# Side-chain replacements in an antibody Fv against a bacterial DUF1904 protein

The starting design was an antibody Fv that sat across two helical stretches and an adjoining loop of its target, a bacterial DUF1904 domain-containing protein.

Target sequence: MPFIRFKGFESDFLHGISPVISEEFARLAEVAPEKVKLESLQVEAITNSPLSVEIYMFARDQEKHDAIASMIHHILAERGFPHTHIFFVLLSPSLYYKEGLPLQSISSSSGR

Starting design: VH: QITLKESGPTLVKPTQTLTLTCTVSGFSPTNQTDHWIRQPPGKALEWLGVIFHNGIIKYNAAFMSRLTITKDNSKNQVVLTMNNMDPVDTATYYCARDTSSNLKFEYWGQGTLVTVSS VL: DIQMTQSPSSLSASVGDRVTITCKASQDVINFLAWYQQKPGKAPKLLIYDASKRHTGVPDRFSGSGYGTDFTFTISSLQPEDIATYFCQQALFHGLTFGQGTKLEIK

The predicted pose of the binder on its target:
């Protein structure tokens, strides 16, 4: 499921780091490598808009989030992007749909 | 095509400061990540440092106390300054361009041999 | 620093031979490894990047493989113009480092 969106980066640069980002992300997040989706977003900065990485995934513990962010930061910093902002957008499996169906059904009968 | 050419003195005396200029020509100004690399005669290449397209600079820790890299985008020039030269610094000095900023050197200058001797 | 150790330091082979050169990194460099060809008096030329990808215009006889610490460079059928010194380079962390080189000669 994870989507990793790189905002404001050159496409050739992202292609160069994509193998290592995919493999290390998959290892740290404990997901199959083919499920890790890397995307490039082109943005126009209107005000103080730094380069950024948005990570859409189902929640893990904080230690895993920290390890993923640290991995991405180090790869980017060594290549001239030490000021990139990295943040997580945590999704619920009951609100993630494929072919019109959620990955996890929620019972509507729970008053608990 | 991107072309790089190193210029500067070919002979310096011990303790002097070396200044080398890399002039970059071509039509691709969008990626200006440039490196300095040297090769002592008969020895391995040694990376000296990089100036990225956004102006961030990194130096090899072994040389950083003696190195300054600057860039003049209006002249398409990258300048290496190395203080306190010693005979062991005798080497061919190259500038190289990393067009994708992935730390791979796709374009190299021809190199300039700098001899350090009294 | 990540040290890069090449083997062998020199080798001699015949035209048409398969040639293999290895590079070992002192630390895990993942796939951040490049191979260069350098002829006497010339600047290096990039052949392989990301351990296995050929740079534009590089003949198919040149290939690379490996991951982590152990990497291999192969010339499938040696040609006379392949006489050169070959270097590996790690591109993972600060202090980009090169192997000491492998000098290739034709018998």
């Amino acid at each position: 499921m994870p989507f990793i969106r790189f905002k404001g980066f050159e496409s050739d640069f992202l292609h160069g780091i994509s193998p290592v980002i995919s493999e290390e992300f998959a290892r740290l997040a404990e997901v199959a490598p083919e499920k890790v989706k890397l995307e490039s977003l082109q943005v126009e900065a209107i005000t103080n808009s730094p380069l950024s990485v948005e990570i859409y995934m189902f929640a893990r513990d904080q230690e895993k989030h920290d390890a993923i962010a640290s991995m991405i930061h180090h790869i980017l910093a060594e290549r001239g992007f030490p000021h990139t902002h990295i943040f997580f957008v945590l999704l619920s499996p009951s609100l993630y749909y494929k072919e019109g169906l959620p990955l996890q059904s929620i019972s509507s009968s729970s008053g608990r | 095509q991107i072309t790089l050419k190193e210029s500067g003195p070919t002979l310096v005396k011990p303790t002097q400061t070396l200044t080398l200029t890399c002039t970059v020509s071509g039509f691709s100004p969008t990626n200006q990540t440039d490196h300095w690399i040297r090769q002592p005669p008969g020895k391995a290449l040694e990376w000296l440092g990089v100036i990225f397209h956004n102006g961030i600079i990194k130096y090899n820790a072994a040389f950083m106390s003696r190195l300054t890299i600057t860039k003049d985008n209006s002249k398409n020039q990258v300048v290496l300054t190395m203080n306190n030269m010693d005979p062991v610094d005798t080497a061919t000095y190259y500038c190289a361009r990393d067009t994708s900023s992935n730390l791979k050197f796709e374009y190299w200058g021809q190199g300039t041999l700098v001899t350090v001797s009294s | 620093d990540i040290q890069m150790t090449q083997s062998p330091s020199s080798l001699s082979a015949s035209v048409g031979d398969r040639v293999t050169i290895t590079c070992k990194a002192s630390q895990d460099v993942i796939n951040f490894l490049a191979w260069y060809q350098q002829k006497p008096g010339k600047a290096p030329k990039l052949l392989i990047y990301d351990a296995s990808k050929r740079h534009t215009g590089v003949p198919d006889r040149f290939s690379g493989s490996g991951y982590g610490t152990d990497f291999t460079f192969t010339i499938s059928s040696l040609q006379p113009e392949d006489i050169a010194t070959y270097f590996c380079q790690q591109a993972l962390f600060h202090g980009l480092t090169f192997g000491q080189g492998t000098k290739l000669e034709i018998k």

Residues are numbered sequentially along each chain, not by an antibody scheme. Heavy-chain CDR-H2 covered the target loop from Gly80 to Pro82, while CDR-H3 reached target Phe13, Gly16 and Arg79. Light-chain CDR-L1 rested on target Val20 and Arg79, and the CDR-L3 backbone hydrogen-bonded to target Glu78 and Arg79. All structures and binding outcomes described here were computed predictions, not measurements.

1. Light-chain Ile30 to Tyr scored far above the starting design. In this CDR-L1 position, isoleucine had touched only target Val20. Tyrosine kept that contact and extended to target Glu24, one helical turn further on, forming a hydrogen bond. Its longer reach and polar tip probably suited this pairing of a hydrophobic and an acidic residue. This became the working design.

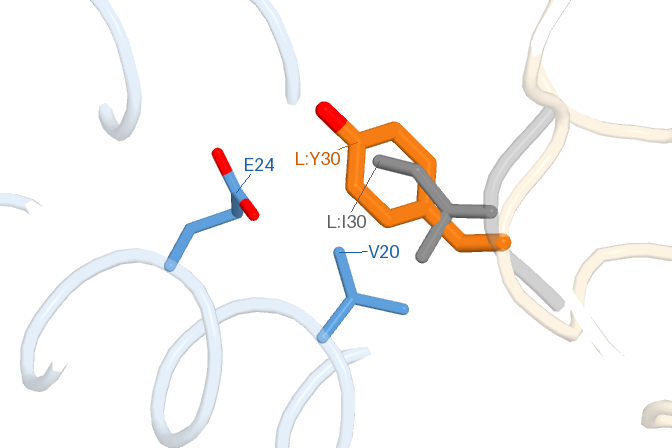
Light-chain Ile30 to Tyr, with the old side chain in gray, the new one in orange, and target Val20 and Glu24 in blue. Throughout, dashed lines are the polar contacts of just the one model drawn; some don't hold up in repeat predictions, and the text doesn't count them.

2. Heavy-chain Asn102 to Thr, in CDR-H3, was expected to reduce affinity. Asparagine had hydrogen-bonded to the backbone of target Phe13 and lain against both Phe13 and Gly16. Threonine kept only the packing against Phe13, perhaps because its shorter, branched side chain could not reach the backbone. Light-chain Phe32 gained contact with target Ile17, but the replacement was not kept.

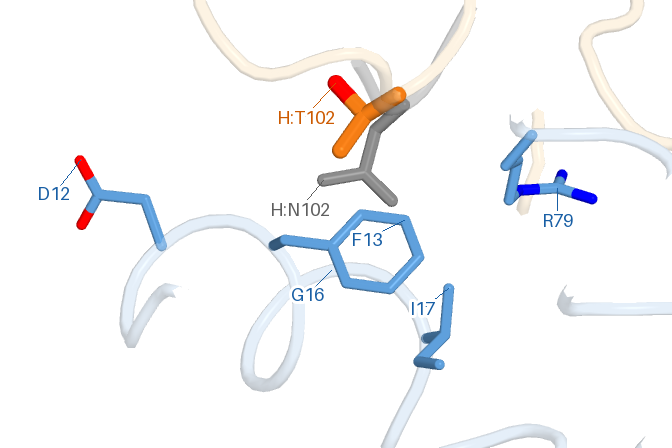
Heavy-chain Asn102 to Thr, with target Phe13, Gly16, Ile17 and nearby residues.

3. With light-chain Tyr30 to Ala, the design scored far below the working design. Alanine still touched target Val20 but lost both the packing and the hydrogen bond with Glu24, and light-chain Phe93 came away from target Glu78. Together with the isoleucine result, this suggested that reaching Val20 alone gave much less than spanning both helix residues. Tyrosine stayed.

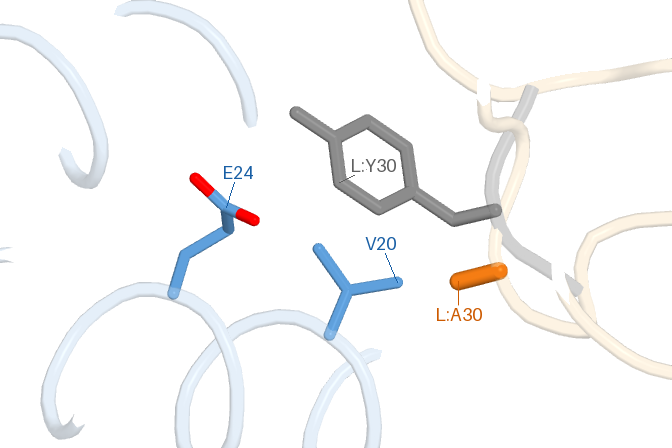
Light-chain Tyr30 to Ala, beside target Val20 and Glu24.

4. Light-chain Phe93 to Ser, in CDR-L3, was expected to enhance affinity. Both residues lay against target Glu78, so the contacts did not explain the gain. One possibility is that a small polar side chain was easier to accommodate beside a carboxylate than a bulky hydrophobic ring. Serine was carried into the working design.

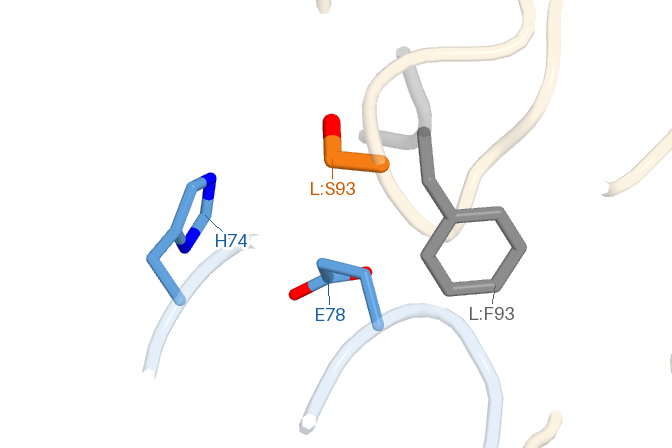
Light-chain Phe93 to Ser, with target His74 and Glu78.

5. The replacement of light-chain Phe32 to Leu scored below the working design. The CDR-L1 ring had bridged target Val20 and Arg79, whereas leucine reached only Val20. An aromatic face can pair favorably with arginine, and its loss may have mattered in this setting. New contacts appeared, from light-chain Tyr67 to target Glu24 and from light-chain Leu92 and Ser93 to target His74, but they did not make up the difference. Phenylalanine was retained.

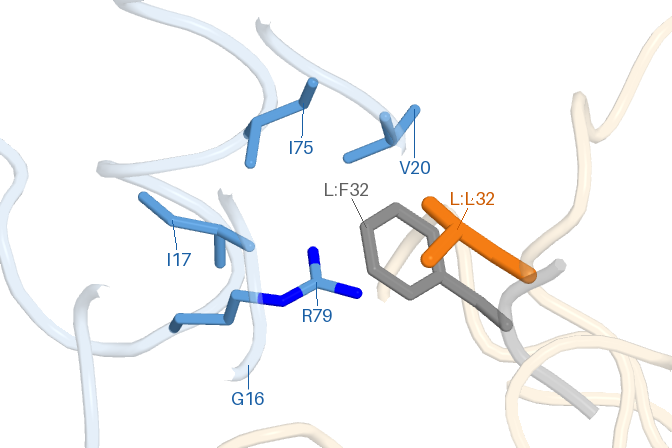
Light-chain Phe32 to Leu, among target Gly16, Ile17, Val20, Ile75 and Arg79.

6. Light-chain Gly95 to Pro scored above the working design. Neither residue made a persistent contact with the target, so the benefit was presumably indirect. Glycine leaves a backbone flexible while proline restricts it, which may have steadied the neighboring part of CDR-L3 that bonded to target Glu78 and Arg79. Proline joined light-chain Tyr30 and Ser93 in the working design.

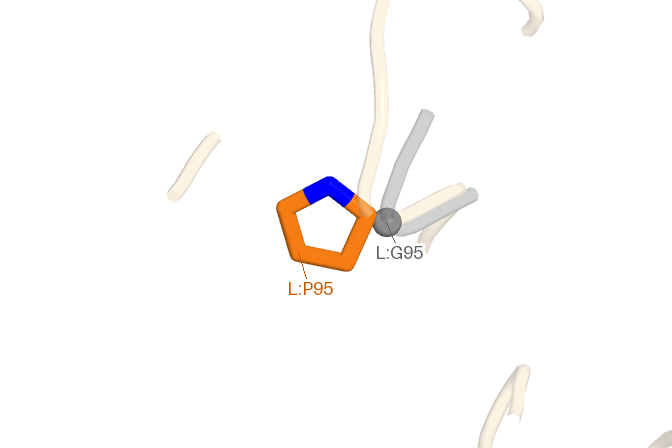
Light-chain Gly95 to Pro, with no target residue close enough to be drawn.

7. Light-chain Phe32 to Leu, now made alongside light-chain Pro95, scored about level with the working design. The ring had touched target Ile17, Val20, Ile75 and Arg79, and leucine again kept only Val20. Heavy-chain His53 left target Phe81, and light-chain Leu92 lost its backbone bond to target Arg79. Meanwhile, heavy-chain Asn102 switched its hydrogen bond from target Phe13 to Arg79, and light-chain Tyr67 engaged target Glu23 and Glu24. These shifts may have balanced out, so the cost of leucine seemed to depend on its surroundings. It was not adopted.

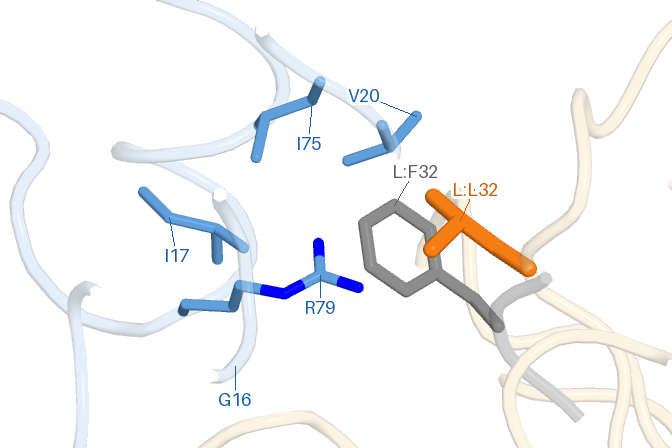
Light-chain Phe32 to Leu, shown with target Gly16, Ile17, Val20, Ile75 and Arg79.

8. Heavy-chain Leu103 to Lys was expected to reduce affinity sharply. Leucine, in CDR-H3, had rested against target Arg79. Lysine kept that contact and added a salt bridge to target Glu78 and a hydrogen bond to its backbone. However, packing was lost between light-chain Phe32 and target Ile75, and between light-chain His94 and target Glu78. Placing a positive charge beside the arginine probably cost more than the new bonds returned, and leucine stayed.

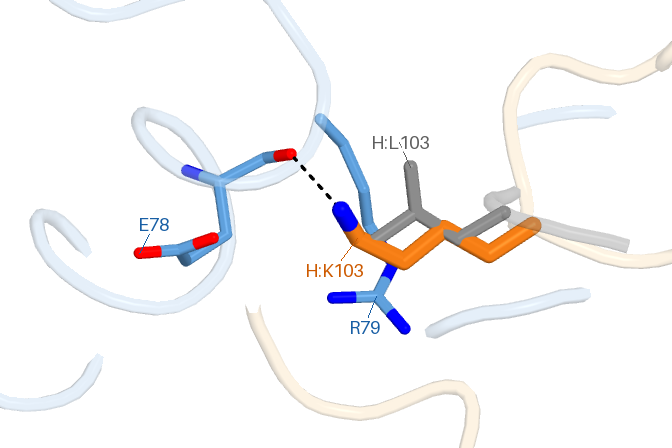
Heavy-chain Leu103 to Lys, next to target Glu78 and Arg79.

9. Predicted affinity was essentially unchanged by heavy-chain Ile56 to Leu. This CDR-H2 residue kept its contact with target Pro82 and added Gly80. Heavy-chain Lys58 formed a salt bridge with target Glu78, while light-chain Leu92 lost its backbone bond to target Arg79. The target loop appeared to accept either aliphatic shape, and the working design kept isoleucine.

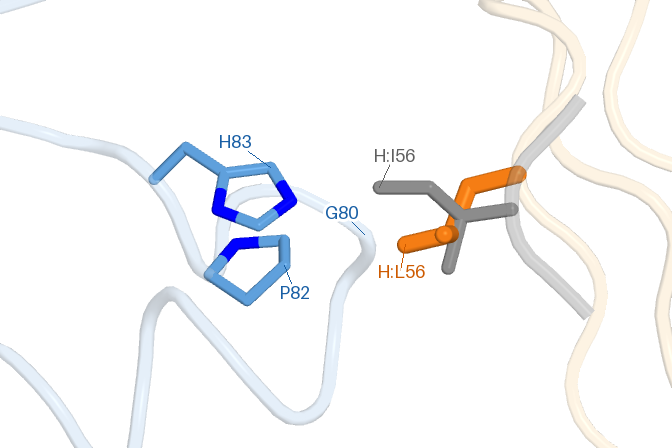
Heavy-chain Ile56 to Leu, with target Gly80, Pro82 and His83.

10. Light-chain His94 to Asn scored about the same as the working design. Histidine had met target Glu78 through packing and through both side-chain and backbone hydrogen bonds. Asparagine preserved just the backbone bond. Either that bond was the important part of this CDR-L3 contact, or a new salt bridge from heavy-chain Lys58 to the same glutamate compensated. Histidine remained.

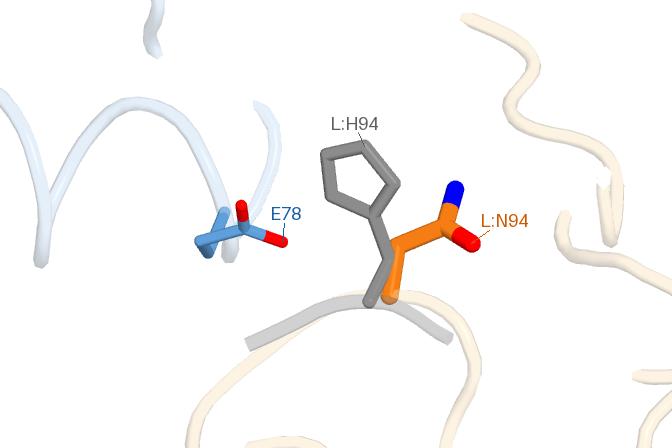
Light-chain His94 to Asn, beside target Glu78.

11. The design with light-chain Phe32 to Gln scored far below the working design. Glutamine touched target Val20 and hydrogen-bonded to Arg79, but gave up the ring's packing against Ile17, Ile75 and Arg79. Heavy-chain His53 and light-chain Leu92 and Ser93 also lost contacts, although heavy-chain Lys58 and light-chain Tyr67 gained some. Since leucine had cost less, a polar amide seemed particularly ill suited to this largely hydrophobic patch. Phenylalanine was kept.

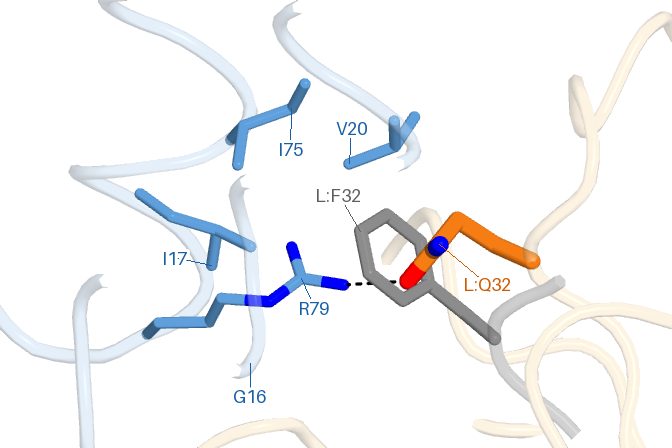
Light-chain Phe32 to Gln, among target Gly16, Ile17, Val20, Ile75 and Arg79.

12. Light-chain Lys53 to Thr was expected to leave affinity much as it was. The CDR-L2 lysine had only grazed target His15, and threonine made no lasting contact. The position probably lay too far toward the edge of the interface to matter, and the working design was unchanged.

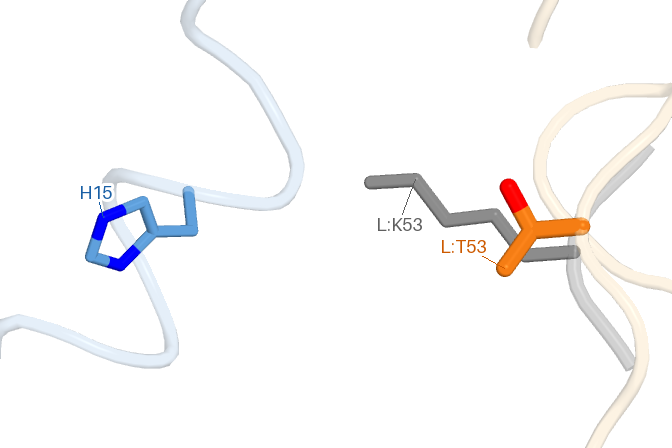
Light-chain Lys53 to Thr, near target His15.

13. Light-chain Leu92 to Ser scored on a par with the working design. The CDR-L3 backbone bond to target Arg79 gave way to glancing contacts with His74, Glu78 and Arg79. Next door, light-chain Ser93 left target Glu78 and hydrogen-bonded to His74, possibly offsetting the loss. Leucine was retained, though its bulk appeared dispensable.

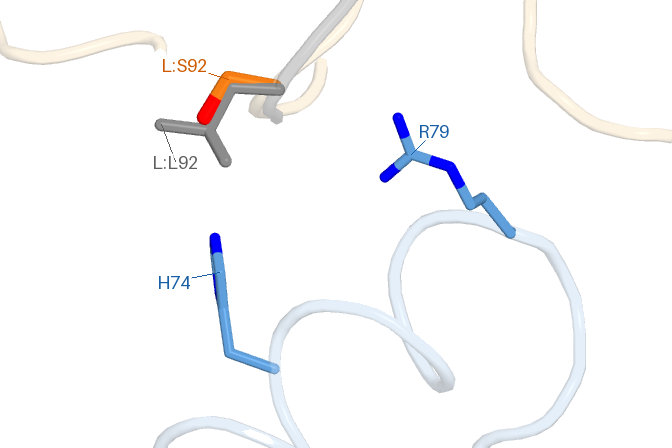
Light-chain Leu92 to Ser, with target His74 and Arg79.

14. No clear change in predicted affinity followed light-chain Asp50 to Ile. Aspartate, in CDR-L2, had merely brushed target Gly16, whereas isoleucine settled against it. Heavy-chain Ser100 and Asn102 also picked up contacts with target Asp12. The added contacts brought no evident benefit, and the replacement was not carried forward.

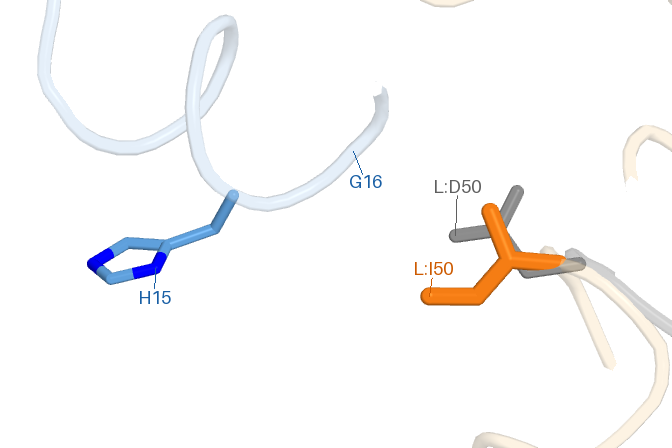
Light-chain Asp50 to Ile, beside target His15 and Gly16.

15. Heavy-chain Ser100 to Asp, in CDR-H3, roughly matched the working design. Serine had lightly touched target Phe13, while aspartate lay against target Asp12. Heavy-chain Asn102 gained a hydrogen bond to target Arg79, which may have balanced the cost of bringing two acidic groups together. Serine stayed.

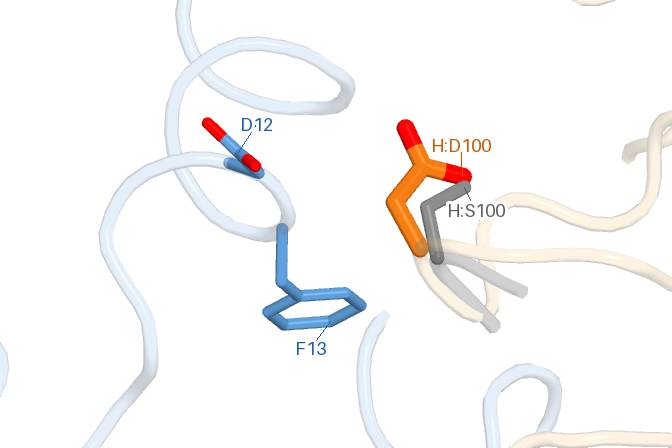
Heavy-chain Ser100 to Asp, with target Asp12 and Phe13.

The best overall was design 6, which combined light-chain Ile30 to Tyr, Phe93 to Ser and Gly95 to Pro with an unchanged heavy chain. It scored far above the starting design, and its interface was predicted with confidence.

Final design: VH: QITLKESGPTLVKPTQTLTLTCTVSGFSPTNQTDHWIRQPPGKALEWLGVIFHNGIIKYNAAFMSRLTITKDNSKNQVVLTMNNMDPVDTATYYCARDTSSNLKFEYWGQGTLVTVSS VL: DIQMTQSPSSLSASVGDRVTITCKASQDVYNFLAWYQQKPGKAPKLLIYDASKRHTGVPDRFSGSGYGTDFTFTISSLQPEDIATYFCQQALSHPLTFGQGTKLEIK

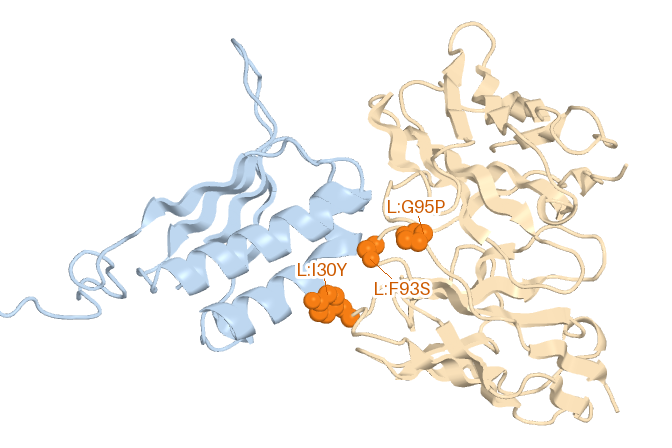
The whole final complex, with the target in pale blue, the binder in pale orange, and side chains that differ from the start as orange spheres.

Against this target, the predictions favored aromatic side chains in CDR-L1. Light-chain Tyr30 spanned target Val20 and Glu24, although its hydrogen bond was absent from the final model. Light-chain Phe32 covered target Ile17, Val20, Ile75 and Arg79. In CDR-L3, the backbone of light-chain residues 91, 92 and 94 bonded to target Arg79 and Glu78, with a small polar serine preferred at light-chain 93 and a rigid proline at 95. On the heavy chain, the predictions favored an amide at 102 to reach the target Phe13 backbone, and an uncharged, hydrophobic leucine at 103 beside target Arg79. Heavy-chain Phe52, His53, Asn54 and Ile56 held the target loop, though only the last was varied.

The predictions argued against shortening light-chain 30, putting threonine at heavy-chain 102, or giving up the ring at light-chain 32, where leucine was at best neutral. They also strongly disfavored glutamine at light-chain 32 and lysine at heavy-chain 103, where new polar bonds did not make up for replacing the hydrophobic side chains around target Arg79.